The target is a BrnT family toxin from Acetobacteraceae.

Target sequence: MTATHHAFDWHDEKSAACLAIRGFDFIYAARIFLGEVIEREDTRKDYGETRIQAVGMIEGCRYMVVYTRRGDVTWIISARRMHGKEWKKWQG

Starting antibody Fv, with VH and VL each numbered sequentially: VH: QVQLVQSGAEVKKPGASVKVSCKASGYTSTNFELNWVRQAPGQGLEWMGEITAEPDDTYYDEKFQGRVTMTRDTSISTAYMELSRLRSDDTAVYYCAREIIRYDEYETYWGQGTTVTVSS VL: DIQMTQSPSFLSASVGDRVTITCRASQSIGILLAWYQQKPEKAPKRLIYKATSLQSGVPSRFSGSGSGTEFTLTISSLQPEDFATYYCQQDDDVPYTFGQGTKLEIK

Every structure and every effect on binding described here was computed, not measured.

## Variant 1: VH Y106I, VL I31L

VH Y106I replaced a tyrosine with no stable target contact, and VL I31L rearranged the branching of a side chain that rested on target Gly60. Computed binding went down from the starting design, which remained the parent. The variant could not be placed reliably on the target, so contacts offered no explanation.

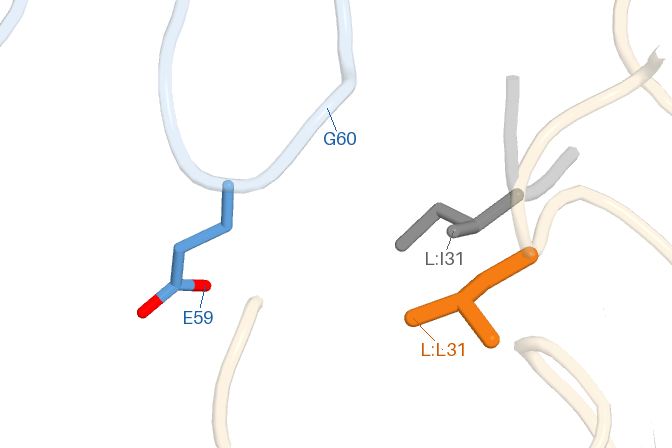
VL I31L near target Glu59 and Gly60, with the old side chain gray, the new one orange and target residues blue. Only one of the repeated predictions is pictured each time, with dashes for its possible hydrogen bonds; some don't hold up in repeat predictions, and the text doesn't count them.

## Variant 2: VH T58N, I101R

VH T58N changed a residue without a lasting contact, while VH I101R replaced an isoleucine that grazed target Arg22, Gly23, Cys61 and Arg81. The variant was predicted to bind better and became the parent.

In a shifted pose, VH Arg101 made a backbone-to-backbone hydrogen bond with target Gly23, lay against Tyr28 and hydrogen-bonded to Tyr63, despite the like charge of target Arg81 nearby. VH Asn58 stayed unengaged. VH Asn31 reached target Ile21, and VH Glu33 gained a backbone bond to Ile21 and packing on Arg22, while VH Glu50, Ala53 and Glu54 lost contacts. The gain may have come from this whole rearrangement.

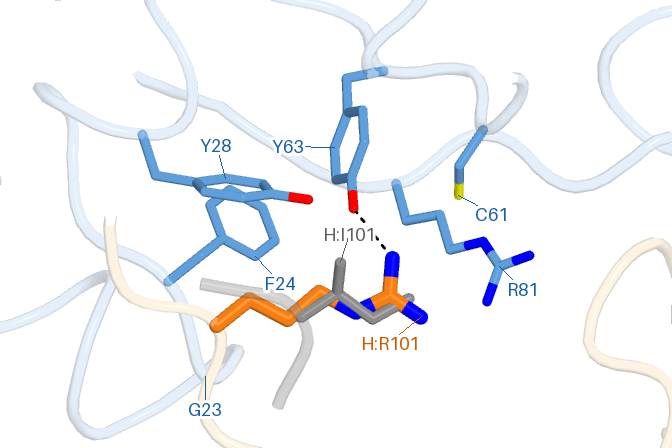
VH I101R among target Gly23, Tyr28, Tyr63 and Arg81, with the old binder overlaid on the new pose.

## Variant 3: VH I100Q, Y106F

VH I100Q put an amide where isoleucine sat against target Gly23. VH Y106F removed the hydroxyl of a tyrosine that packed against and hydrogen-bonded to target Tyr28. This was a far poorer predicted binder, and the parent was kept. No dependable pose emerged, but losing either nonpolar packing or the hydroxyl could have contributed.

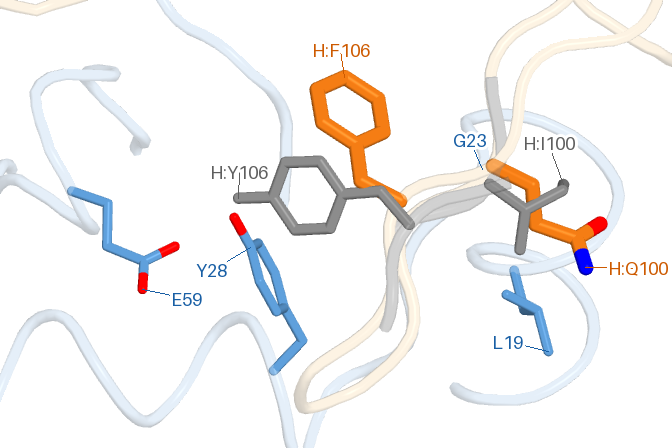
VH I100Q and Y106F with target Leu19, Gly23, Tyr28 and Glu59.

## Variant 4: VH R102M, VL I31H

VH R102M removed a charged side chain that brushed target Leu19 and Tyr28, and VL I31H replaced an isoleucine now resting on target Glu59. The pair was predicted to impair binding and was dropped. With the pose uncertain, the loss could not be traced to either mutation.

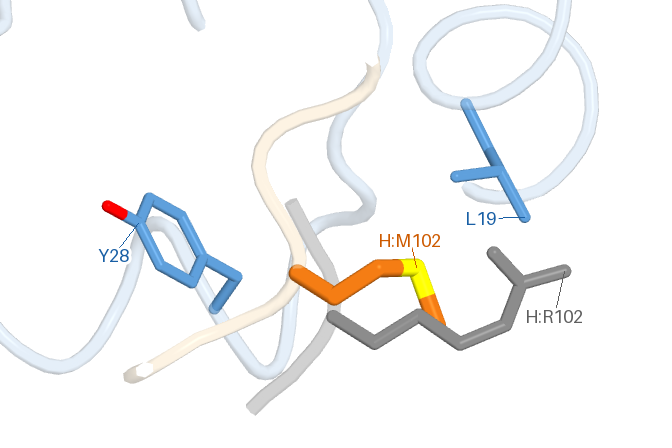
VH R102M near target Leu19 and Tyr28, with the variant overlaid on the parent's pose.

## Variant 5: VH Y59T, I100Q

VH Y59T removed a ring lying against target Lys85, and VH I100Q again replaced the isoleucine on target Gly23. The variant was predicted to bind worse, leaving the parent in place.

VH Thr59 held no stable contact, and VH Gln100 only skimmed target Leu19 and Gly23. VL Tyr96 gained a hydrogen bond to target His83, but VL Asp93 lost its salt bridge to target Lys85. Looser packing at both sites and the missing charge pair probably outweighed the new bond.

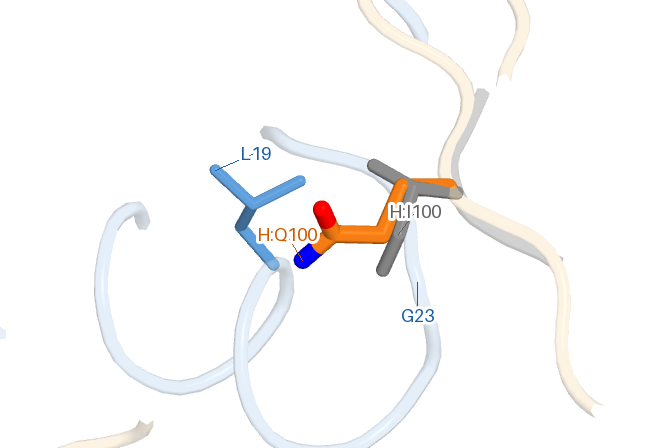
VH I100Q beside target Leu19 and Gly23.

## Variant 6: VH N31G, VL P95Y, Y96K

VH N31G deleted a side chain touching target Ile21. VL P95Y and Y96K replaced a proline grazing target Lys85 and a tyrosine grazing target Arg81 and His83. Computed binding went down sharply, and none was retained. There was no reliable pose. Losing proline may have reshaped CDR-L3, and lysine may have been unwelcome near the target's positive charges.

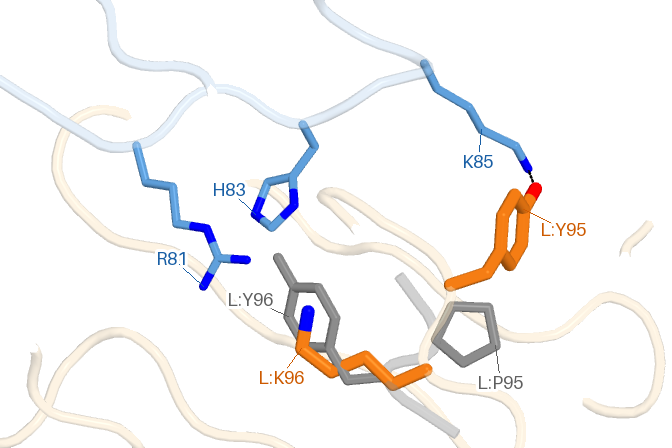
VL P95Y and Y96K with target Arg81, His83 and Lys85.

## Variant 7: VH R101K, Y103G, VL D91G

VH R101K exchanged the arginine contacting target Gly23, Tyr28 and Tyr63. VH Y103G replaced a tyrosine held to target Arg31 by packing and a backbone hydrogen bond, and VL D91G replaced an aspartate with a salt bridge and backbone bond to target Arg81. Computed binding was about the same, so the parent stayed.

VH Lys101 kept those three partners, adding packing on target Phe24 and hydrogen bonds to Asp25 and Tyr28. The VH Gly103 backbone also bonded to target Asp25, whereas VL Gly91 merely brushed target Cys61 and VL Asp93 lost contacts. Gains around CDR-H3 may have balanced losses around CDR-L3.

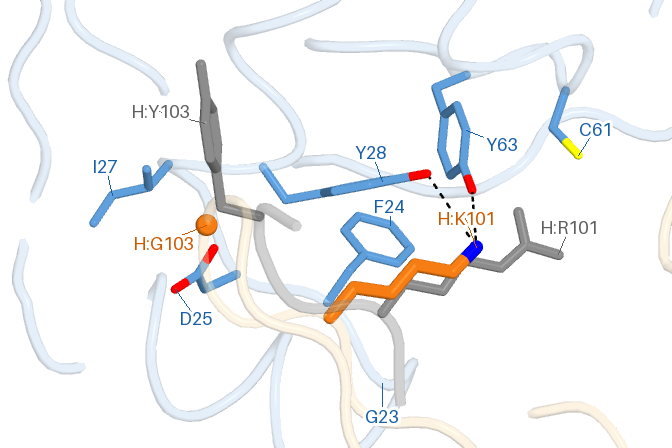
VH R101K and Y103G with target Gly23, Phe24, Asp25, Tyr28 and Tyr63.

## Variant 8: VH E33D, VL Y96S

VH E33D shortened a glutamate that packed against target Ile21 and Arg22, bonding backbone to backbone with the first and forming a salt bridge with the second. VL Y96S removed the ring lightly touching target Arg81 and His83. Predicted to bind much worse, the variant was set aside. Its pose was unresolved. Aspartate keeps the charge but may have lacked the reach, and the missing ring could also have mattered.

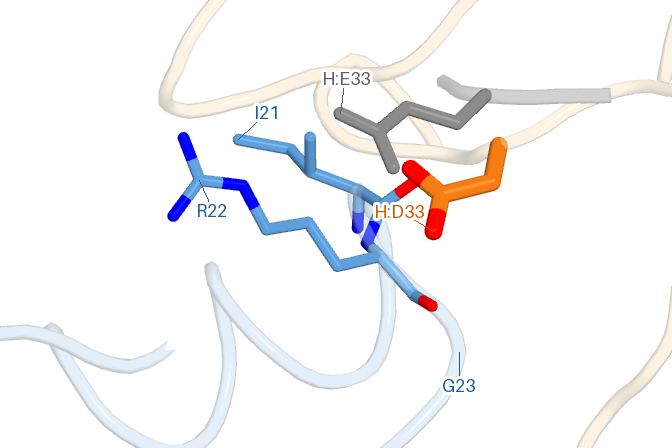
VH E33D near target Ile21, Arg22 and Gly23, with the variant overlaid on the parent's pose.

## Variant 9: VH R98K, E99D

VH R98K replaced an arginine hydrogen-bonded to the backbone of target Ala20, and VH E99D shortened a glutamate grazing target Gly23. Together they were predicted to impair binding severely and were discarded. No trustworthy pose was found. Since both charges were preserved, side-chain length and geometry probably mattered at the base of CDR-H3.

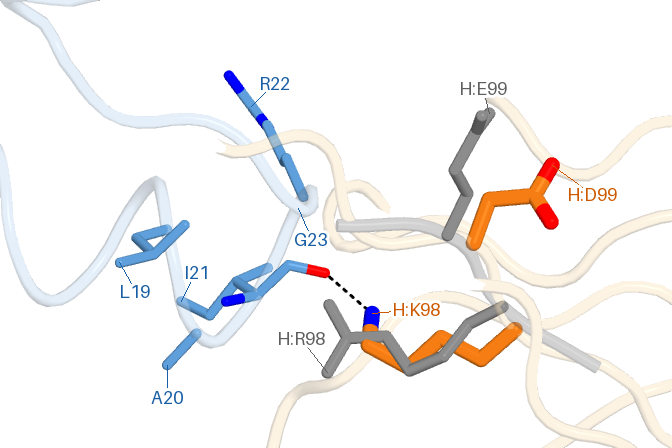
VH R98K and E99D alongside target Leu19 through Gly23.

## Variant 10: VH S29Y, I100L

VH S29Y enlarged a serine in light contact with target Ala20 and Ile21, while VH I100L altered the side chain on target Gly23. The result was a much poorer predicted binder, and the parent stood. The binder's placement was uncertain, so crowding by tyrosine and a poorer fit of leucine remained only possibilities.

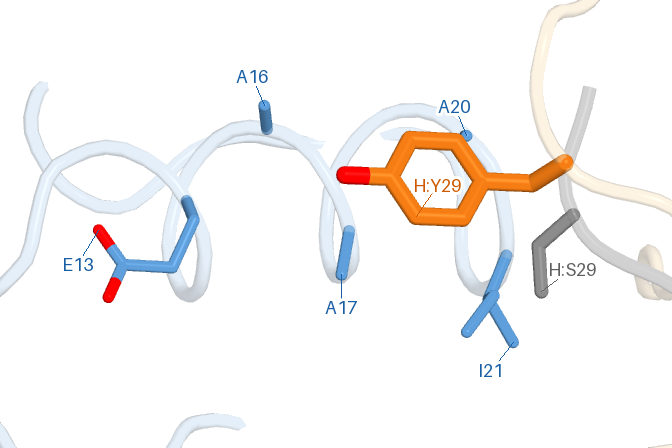
VH S29Y near target Ala16, Ala17, Ala20 and Ile21.

## Variant 11: VH R101I, Y103N

VH R101I restored isoleucine where arginine contacted target Gly23, Tyr28 and Tyr63 and lay near Arg81. VH Y103N replaced the tyrosine on target Arg31. Computed binding went up, making this the new parent.

VH Ile101 kept the backbone bond to target Gly23 and nestled against Phe24 and Tyr28, while VH Asn103 had no lasting contact. VL Asp92 gained a backbone bond to target Gly84, VL Lys50 traded its salt bridge with target Glu59 for a bond to that residue's backbone, and VH Tyr59 left target Lys85. Isoleucine plausibly suited the aromatic patch and avoided charge repulsion. It had hardly touched the target in the starting design, showing how much a residue's role depends on the pose.

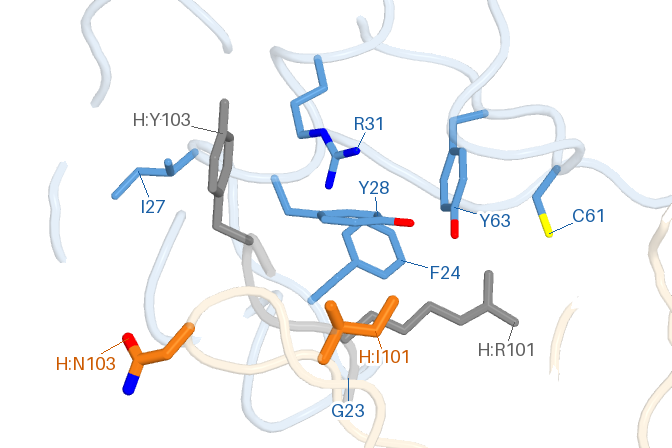
VH R101I and Y103N with target Gly23, Phe24, Tyr28 and Arg31.

## Variant 12: VH I101V, VL V94L, Y96H

VH I101V trimmed the side chain on target Phe24 and Tyr28. VL V94L enlarged a valine that rested on target His83 and bonded through its backbone to Lys85, and VL Y96H changed the ring skimming target Arg81 and His83. The variant was predicted to bind far worse and was not kept. It gave no reliable pose, though these size changes may have disturbed the fit at either patch.

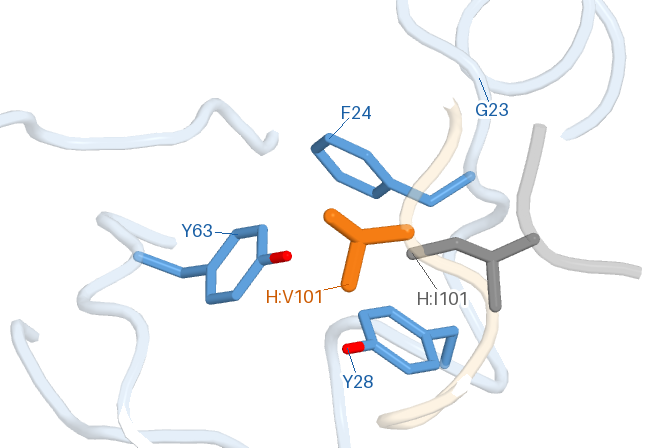
VH I101V near target Gly23, Phe24, Tyr28 and Tyr63, with the variant overlaid on the parent's pose.

## Variant 13: VH D104L, VL D91L

VH D104L replaced an aspartate grazing target Arg31, and VL D91L replaced one whose backbone bonded to target Arg81. Computed binding went down steeply, so the parent was retained.

VH Leu104 packed against target Tyr28 and Arg31, and VL Leu91 kept the backbone bond. VH Tyr59 reached target His83, but VL Asp92 lost its bond to target Gly84. Removing two negative charges near target arginines may have cost more than the added packing returned.

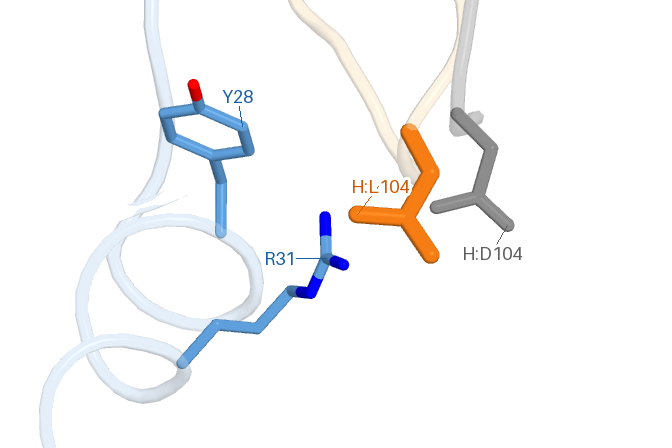
VH D104L beside target Tyr28 and Arg31.

## Variant 14: VL L32Y, V94S

VL L32Y put a ring where leucine lay on target Gly60 and Cys61, and VL V94S made the side chain on target His83 small and polar. This far poorer predicted binder was dropped. Its pose could not be established, but either excess bulk or lost nonpolar packing was a plausible cause.

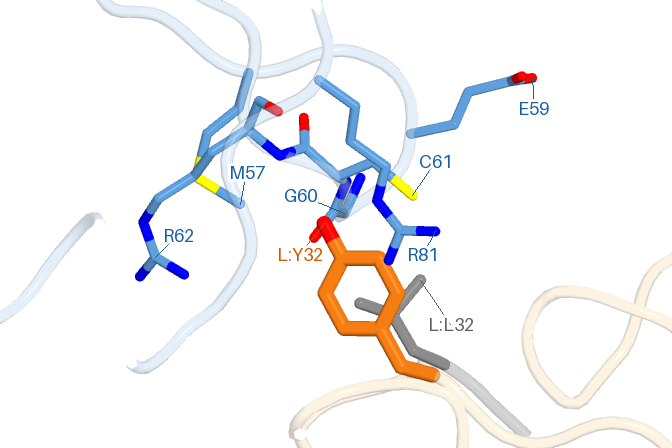
VL L32Y near target Glu59, Gly60, Cys61 and Arg81, with the variant overlaid on the parent's pose.

## Variant 15: VL L32Q, D93N

VL L32Q introduced an amide in place of the leucine on target Gly60 and Cys61. VL D93N neutralized an aspartate that hydrogen-bonded to target His83 and the backbones of Gly84 and Lys85, and formed a salt bridge with Lys85. The mutations were predicted to impair binding greatly, and neither was kept. No dependable pose resulted. Asparagine cannot form that salt bridge, and glutamine may have packed less well than leucine.

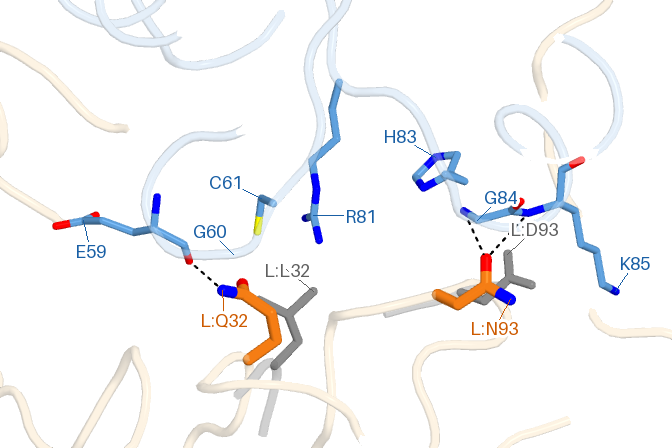
VL L32Q and D93N with target Gly60, Cys61, His83, Gly84 and Lys85.

## Variant 16: VH A53L, I101G, D104S

VH A53L enlarged an alanine brushing target Ile21 and Arg22, VH I101G removed the side chain on target Phe24 and Tyr28, and VH D104S replaced the aspartate grazing target Arg31. The variant was predicted to bind much worse than the parent, which stayed.

VH Leu53 pressed against target Ile21 and Arg22, VH Gly101 bonded to the backbone of target Arg22 instead of Gly23, and VH Ser104 was unengaged. New salt bridges appeared elsewhere, but VH Ser29, Asn31 and Glu33 lost contacts with target Ala20 and Ile21. Vacating the aromatic patch and loosening CDR-H1 likely outweighed the gains.

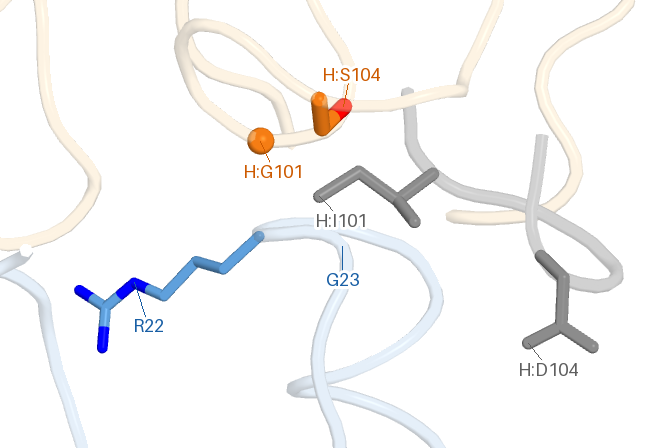
VH I101G and D104S with target Arg22 and Gly23, the old binder overlaid on the new pose.

## Variant 17: VH N31K, E54N, D104G

VH N31K lengthened the side chain on target Ile21. VH E54N and D104G removed acids lightly touching target Arg22 and Arg31, respectively. The combination was predicted to improve binding and was carried forward.

VH Lys31 still rested on target Ile21, while VH Asn54 and Gly104 made no stable contacts, so the contacts did not explain the gain. Glycine may have eased the CDR-H3 conformation, but no mutation was tested alone.

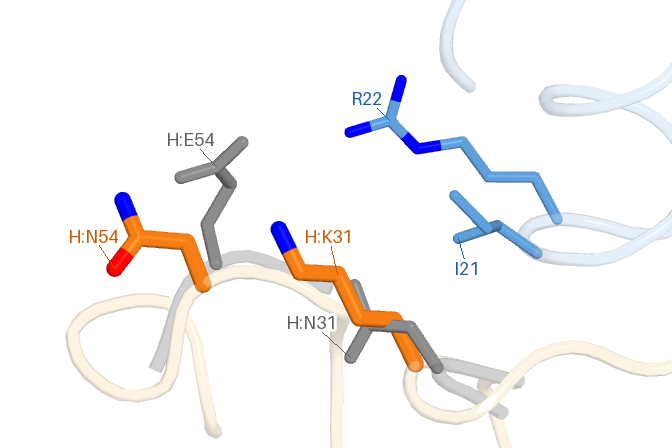
VH N31K and E54N near target Ile21 and Arg22.

## The final design and what the target favors

Variant 17 was the best overall and a far better predicted binder than the starting design, with a confidently modelled interface. It carried VH N31K, E54N, T58N, Y103N and D104G. VH position 101 had returned to isoleucine, and VL was unchanged.

Final sequence: VH: QVQLVQSGAEVKKPGASVKVSCKASGYTSTKFELNWVRQAPGQGLEWMGEITANPDDNYYDEKFQGRVTMTRDTSISTAYMELSRLRSDDTAVYYCAREIIRNGEYETYWGQGTTVTVSS VL: DIQMTQSPSFLSASVGDRVTITCRASQSIGILLAWYQQKPEKAPKRLIYKATSLQSGVPSRFSGSGSGTEFTLTISSLQPEDFATYYCQQDDDVPYTFGQGTKLEIK

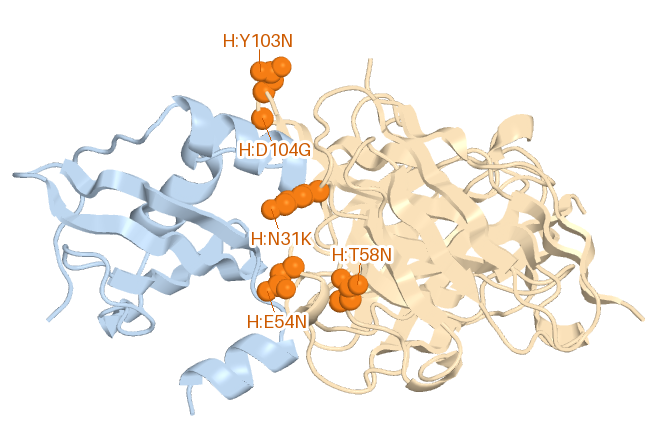
The final complex, with the target pale blue, the binder pale orange and side chains that differ from the start as orange spheres.

The predictions favor a binder that pairs its backbone with the target's and surrounds those bonds with well-fitted side chains. In VH, that means glutamate at 33 for target Ile21 and Arg22, arginine at 98 for the target Ala20 backbone, and isoleucine at 101, bonding to target Gly23 while covering Phe24 and Tyr28. Arginine and lysine were also accommodated at 101. Small VH Ser29 beside target Ala20, and VH Tyr106 spanning target Tyr28 and Glu59, complete this side.

In VL, they favor aliphatic residues at 31 and 32 against target Gly60, lysine at 50 for target Glu59, and valine at 94 on target His83. The aspartates at 91 to 93 suit the target's basic stretch from Arg81 to Lys85, with VL Asp93 supplying the salt bridge.

Because mutations always came in groups, the warnings are tentative. The predictions disfavored variants that shortened VH Glu33, Arg98 or Ile101, enlarged VH Ser29, swapped acids near target arginines for leucine, or replaced VH Ile100 or VL Ile31, Leu32, Asp93, Val94 or Tyr96, even conservatively.